A proline flanked by two leucines sits in the middle of this site on a porin from Neisseriales, with a phenylalanine on a neighbouring loop close by.

The target sequence is: MKHFAIALALAGLAGGAHAADYMFGAGNGTQQITRTPDGFGIGLNLDYLRDDHKGSAGGAGLEFALPLGPLTVAGGGKLMALSPDSGSATAALVGGRASFDVTPKIKLFGQAYYAPSSFASGSVNRVNDYAAGVRWNVVGPLSVEAGYRYFDIRRDNDSRSRKLADGAYLGAGLSF

The starting binder is an antibody Fv: VH: QITLKESGPTLVKPTQTLTLTCTVSGFDLTGYYIHWIRQPPGKALEWLGVIISSDFTIYNAAFMSRLTITKDNSKNQVVLTMNNMDPVDTATYYCARTTHGGWYFDYWGQGTLVTVSS VL: DIQMTQSPSSLSASVGDRVTITCKASQDILAYLAWYQQKPGKAPKLLIYDASTRFTGVPDRFSGSGYGTDFTFTISSLQPEDIATYFCQQYLSVPLTFGQGTKLEIK

A model of the two together, with the target as the first chain:
Amino acid sequence: MKHFAIALALAGLAGGAHAADYMFGAGNGTQQITRTPDGFGIGLNLDYLRDDHKGSAGGAGLEFALPLGPLTVAGGGKLMALSPDSGSATAALVGGRASFDVTPKIKLFGQAYYAPSSFASGSVNRVNDYAAGVRWNVVGPLSVEAGYRYFDIRRDNDSRSRKLADGAYLGAGLSF
Amino acid sequence: QITLKESGPTLVKPTQTLTLTCTVSGFDLTGYYIHWIRQPPGKALEWLGVIISSDFTIYNAAFMSRLTITKDNSKNQVVLTMNNMDPVDTATYYCARTTHGGWYFDYWGQGTLVTVSS
Amino acid sequence: DIQMTQSPSSLSASVGDRVTITCKASQDILAYLAWYQQKPGKAPKLLIYDASTRFTGVPDRFSGSGYGTDFTFTISSLQPEDIATYFCQQYLSVPLTFGQGTKLEIK
């Protein structure tokens, strides 16, 4: 946990020029910490998740975000180091996200990232990373979030495939 | 202080091309979107388009065949070009800004009346 | 396109009166509505955004309310300097569209 706090603090300093959503979330046996860009242009995405029993994954990426009034769309890629209990791998995921401001303080969001076998190492056949949820900016920079995260590492041998997330979560964080 | 100012010809003949320049000061142009809006005499405002980046502009479909909006960040200028002007295009032309996420216009130029007549 | 319809088209009131102007959207625009004041020969000035939030420096007598399709703009106590045309604008989607305006005069 203290390495998470240090990593989040450093990520905040590195990303300080652009708007971003920082989040620590937990639920259904998965813990996660994320940085999601929310401003115009190129932004740094940071992503770490850990399942209590099945292992972890972490990485960084770049997204180009385009805010169009209440709608924001973004696309990019992230490099992920995968450390499931079935063996380590790396993958380059590509995808995007969208968000919609229902009010100035309430945002709906969704994301989808994917790595085919050619973008992944070893026996990894594909990686799917989906999420959707709602984020509420409660007061000042303080936010809370509820969502669903699905993170699935499929391998050629299906018995070695692992889901590091498949369930609802609650989170809290900072929005700048 | 934040200012936007439209400049260009005030009289244009039918079929000619209108070019208007919006010069901004007092804010960083990269942090905002600049829109063009016009107001025909005695009528409602009409939104013409917005420049998102040098390579991405959104136009009102009613005008998009005739409009080009370009941006020069080094000169703090946004340029409207409107082809094939017609007398019905007589209006006061404004540039105005928004933030990226809130598309309400907090600052407007003073406007320039463009008359299209033979 | 989302059409914005205002009523009334003109209005005459006395200093100190409460003035109400309405704006109706042809489809649900949530709270993505702004109100402007435009004096003759001048550019519009932003008064209200997000349906009910006053822009910086706007006097407290100006207020807005509404959600969805029906929106209301109110001047709680009309002042002589409030003579102008008032109009709404939606910003849920492009093209951005404006109401036709309400011309406000002092009796």

All structures and outcomes here are computed rather than measured, so read every effect on binding as a prediction. H: and L: mark the binder's heavy and light chains, each numbered sequentially, and unprefixed residues belong to the target. Each step edits the best design so far, called the reference.

Is binding diminished in the variant with H:Y33→M and L:L30→P?

Yes, it is predicted to be greatly diminished. In the reference, H:Y33 in CDR-H1 rests against F40 and hydrogen-bonds to the P67 backbone, while L:L30 in CDR-L1 meets the target's F100. Methionine lacks tyrosine's hydroxyl and proline may distort its loop, but the variant cannot be placed reliably, and neither edit can be singled out.

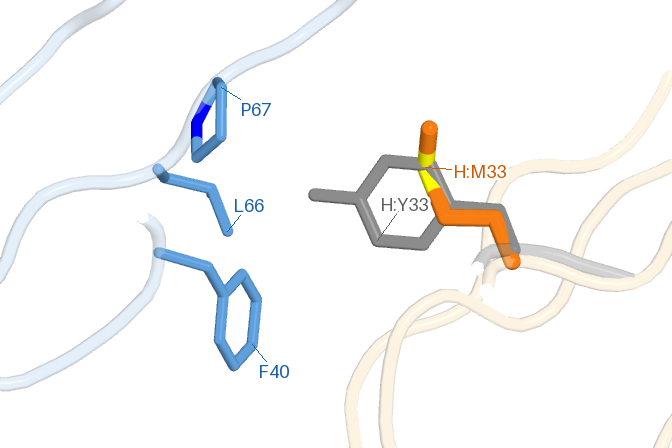
H:Y33→M overlaid on the reference pose near F40 and P67, with the old side chain gray, the new one orange and target residues blue. In every panel, a dashed line is a polar contact in that particular model; some don't hold up in repeat predictions, and the text doesn't count them.

What verdict would you give H:W103→Y with L:Y32→V?

Unfavourable; predicted binding goes down sharply. H:W103 in CDR-H3 covers L68 and G69, and L:Y32 in CDR-L1 lies against P70 while hydrogen-bonding to the D101 backbone. The variant's position is uncertain, though both replacements are smaller and valine's side chain cannot supply that bond.

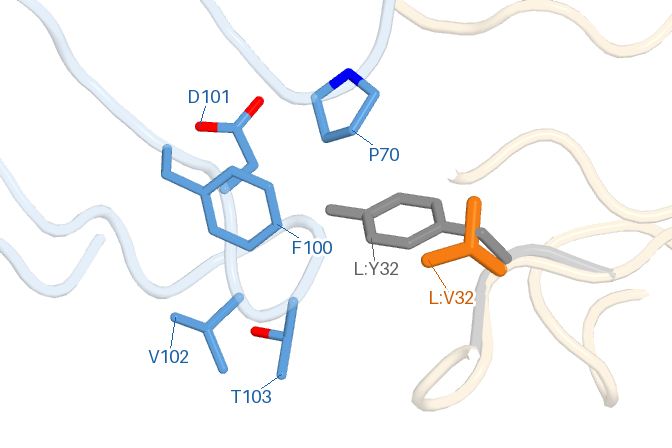
L:Y32→V overlaid on the reference pose beside P70 and D101.

Would you keep the H:G101→K variant or drop it?

Keep it; modelled binding improves greatly, and it becomes the reference. This CDR-H3 glycine only grazes G69 and P70, whereas lysine lies along P67 and forms a salt bridge with D38. Its long hydrocarbon stem and charged tip seem to suit a nonpolar patch bordered by an acid, outweighing any repulsion from nearby K107.

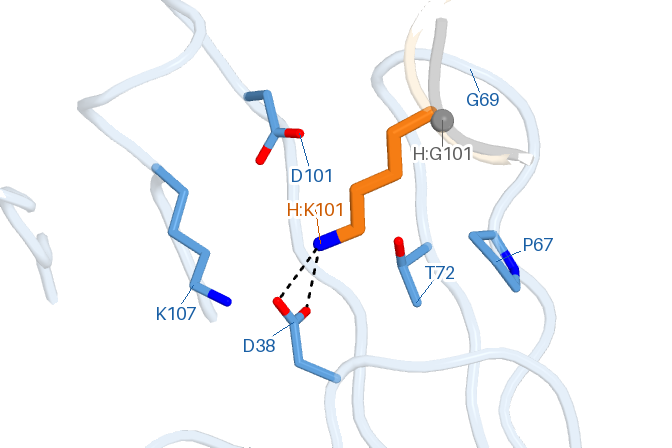
H:G101→K with D38, P67, G69 and K107.

Is H:I52→L with L:L30→Y an upgrade over the reference?

No, it is predicted to be a steep downgrade. H:I52 in CDR-H2 sits against L68, and L:L30 against the target's F100. Leucine branches differently from isoleucine and tyrosine adds bulk, so either edit might spoil a close fit, but no dependable structure emerges to show which.

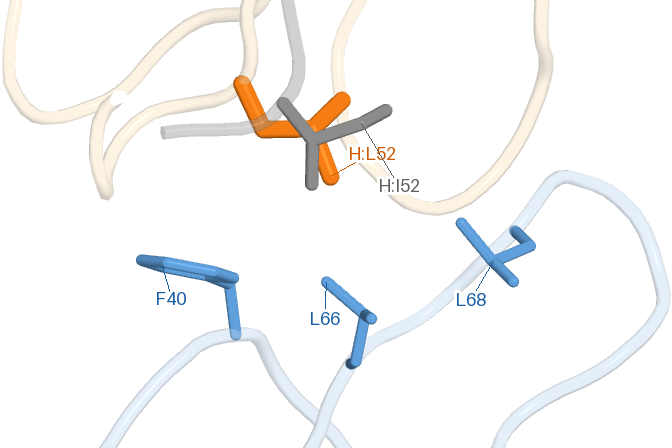
H:I52→L near F40, L66 and L68.

Is binding diminished by H:Y33→M alone?

Yes, computed binding is much diminished. Methionine holds no steady contact, giving up both F40 and the hydrogen bond to P67. Elsewhere, L:L92 parts from the target's F100, and a new salt bridge between H:K101 and D101 does not make up the difference. A merely hydrophobic side chain appears insufficient in place of this tyrosine.

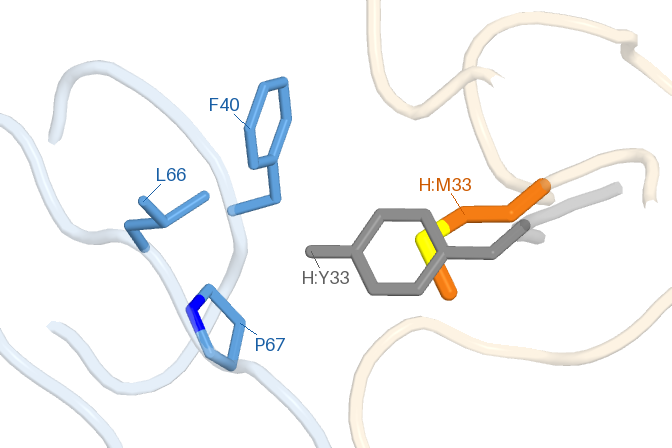
H:Y33→M beside F40, L66 and P67.

What is the verdict on H:I58→L with H:K101→Y?

Unfavourable; binding is expected to go down. Tyrosine preserves the contact with P67 but cannot form the salt bridge to D38. In CDR-H2, H:I58 just brushes L68, and leucine finds no lasting contact. The lost charge pair is the likelier cause, although this step does not separate the edits.

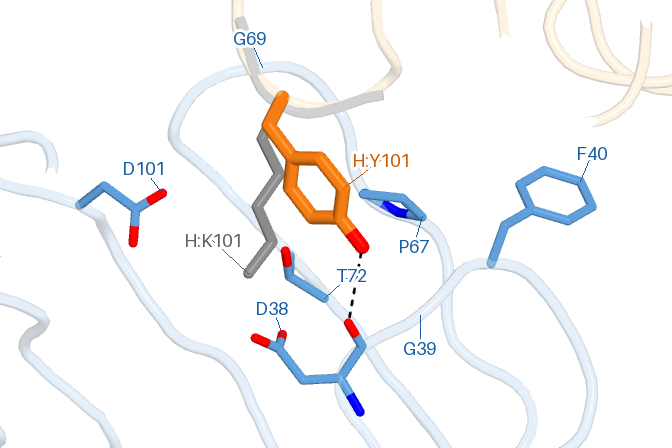
H:K101→Y with D38, F40 and P67.

Would you keep or drop the variant with H:K101→G and H:W103→Y?

Drop it; predicted binding suffers badly. Glycine removes the side chain that reaches D38 and P67, undoing the earlier gain, and tyrosine offers L68 and G69 a smaller ring. No trustworthy pose results, and since the reversal could explain much of the loss, the cost of replacing tryptophan remains unknown.

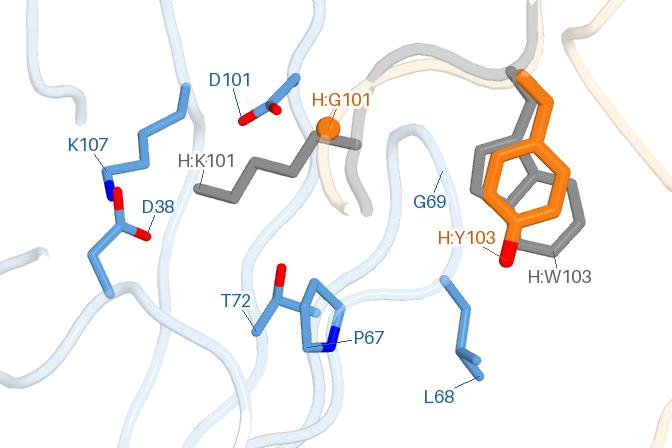
H:K101→G and H:W103→Y overlaid on the reference pose near D38, P67, L68 and G69.

Is H:S53→M with H:I58→L an upgrade?

Yes, it is a predicted upgrade, and both edits join the reference. H:S53 in CDR-H2 hardly reaches F40, while the longer methionine settles against F64. H:L58 again lacks a steady partner, and L:D50 in CDR-L2 loses its contact with P104. Wider hydrophobic coverage by methionine plausibly explains the gain, though that edit is not tested alone.

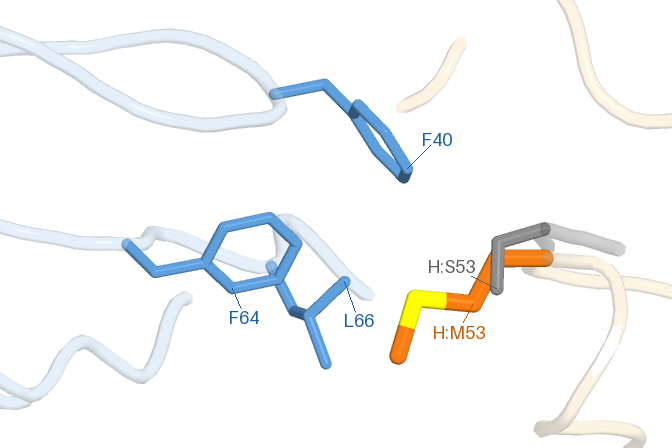
H:S53→M with F40, F64 and L66.

Is binding diminished in the H:F56→N variant?

Yes, it is severely diminished in the prediction. The reference's CDR-H2 phenylalanine leans on L66, and a small, polar asparagine is probably a poor partner for that leucine. The variant's placement is too uncertain to reveal new contacts.

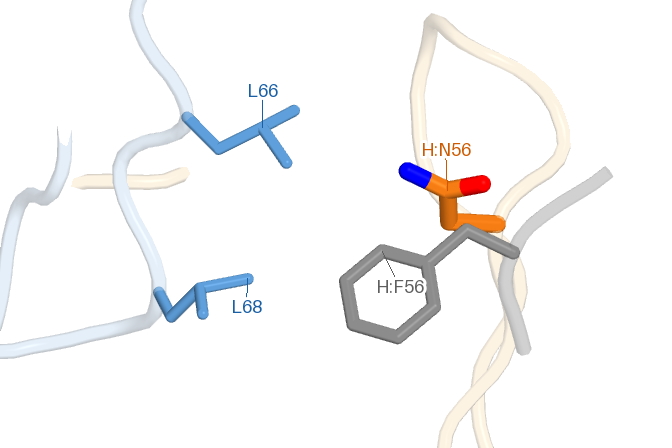
H:F56→N overlaid on the reference pose beside L66 and L68.

What verdict would you give H:I52→F with H:H100→V?

Unfavourable; modelled binding falls a long way. H:I52 now nestles against L66 and L68, while H:H100 in CDR-H3 contacts F40 and P67 and shares a backbone hydrogen bond with G69. Phenylalanine may crowd the first spot and valine may underfill the second, but without a reliable pose both ideas are conjecture.

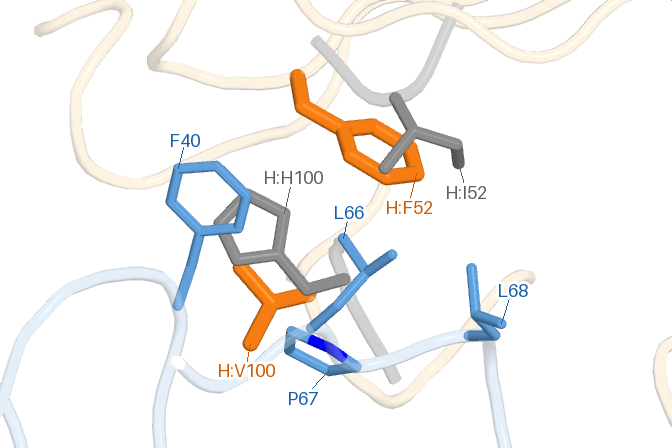
H:I52→F and H:H100→V among F40, L66, P67 and L68.

Would you keep H:H100→F with L:A31→V, or drop the pair?

Keep it; predicted binding improves, and both edits enter the reference. Phenylalanine retains histidine's contacts with F40 and P67 and the backbone bond to G69. In CDR-L1, valine lightly touches P104, where alanine has no regular contact. A less polar ring may suit F40 and P67 better, but the contacts change too little to assign credit.

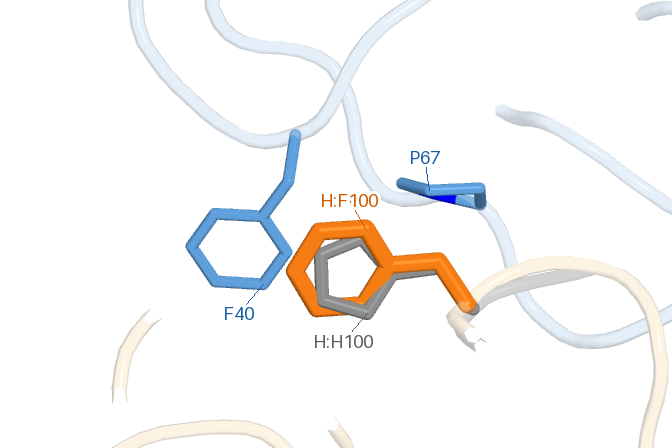
H:H100→F beside F40 and P67.

Is H:I52→M with H:F100→E an upgrade over the reference?

No, it is a computed downgrade. Methionine keeps L68 and adds F40 and L66. Glutamate keeps P67 and the G69 bond, meets G39, and trades packing against F40 for a hydrogen bond to its backbone. Nearby, H:S54 gains F40 and H:F56 gains F64, but H:M53 loses its hold on F64 and L66. That loss, or a charge in nonpolar surroundings, may outweigh the added contacts.

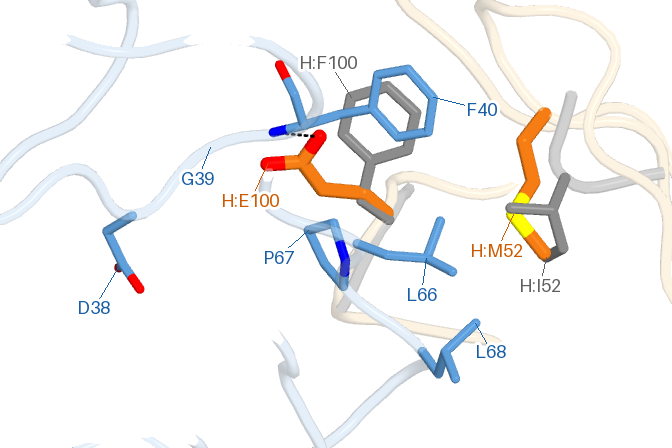
H:I52→M and H:F100→E with G39, F40, L66, P67 and L68.

Is binding diminished by H:Y33→D?

Yes, it is expected to be heavily diminished. Aspartate replaces the ring that meets F40 with a negative charge, and is probably too short to reach the P67 backbone. The variant yields no convincing pose in which to check this.

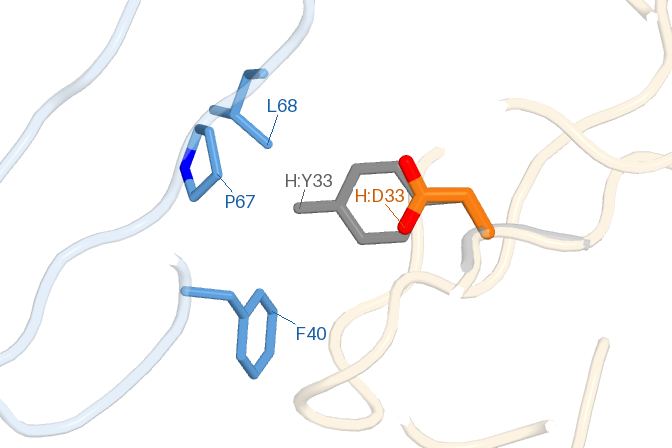
H:Y33→D overlaid on the reference pose near F40, P67 and L68.

What is the verdict on H:Y33→S?

Unfavourable; predicted binding drops steeply. Serine retains a hydroxyl yet holds neither F40 nor P67. H:I52 also loses L68, and H:M53 loses L66. Taken with methionine and aspartate, this suggests that tyrosine's ring both supplies packing and carries the hydroxyl within reach of the backbone.

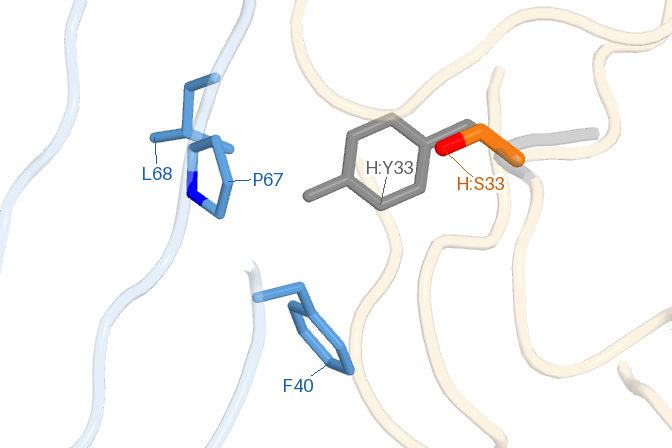
H:Y33→S with F40, P67 and L68.

Which design is best overall?

It carries H:S53→M, H:I58→L, H:H100→F, H:G101→K and L:A31→V. Its interface is modelled with confidence, and it is predicted to bind far better than the start.

Its sequence is: VH: QITLKESGPTLVKPTQTLTLTCTVSGFDLTGYYIHWIRQPPGKALEWLGVIIMSDFTLYNAAFMSRLTITKDNSKNQVVLTMNNMDPVDTATYYCARTTFKGWYFDYWGQGTLVTVSS VL: DIQMTQSPSSLSASVGDRVTITCKASQDILVYLAWYQQKPGKAPKLLIYDASTRFTGVPDRFSGSGYGTDFTFTISSLQPEDIATYFCQQYLSVPLTFGQGTKLEIK

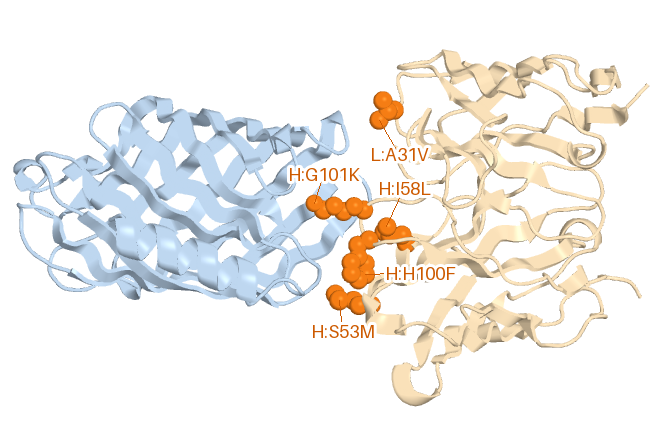
The whole final complex, with the target pale blue, the binder pale orange and side chains that differ from the start as orange spheres.

What does this target want from a binder?

The predictions favour aromatic and hydrophobic cover over F40 and the stretch from F64 to P70, secured by backbone hydrogen bonds and a salt bridge at the edge. Single edits give the clearest support to H:Y33, with its ring on F40 and its bond to P67; H:F56, a nonpolar ring on L66; and H:K101, a long positive side chain reaching D38.

Paired edits point more tentatively to a branched H:I52 and a broad H:W103 at L68, a flexible H:M53 across F64 and L66, and an aromatic H:F100 against F40 and P67. In the modelled light chain, L:Y32 covers P70 and bonds to the D101 backbone, while L:L30 and L:L92 give the target's F100 aliphatic partners.

The predictions argue against shrinking the interface aromatics, placing acidic or small polar side chains on the hydrophobic patch, and giving up the charge opposite D38.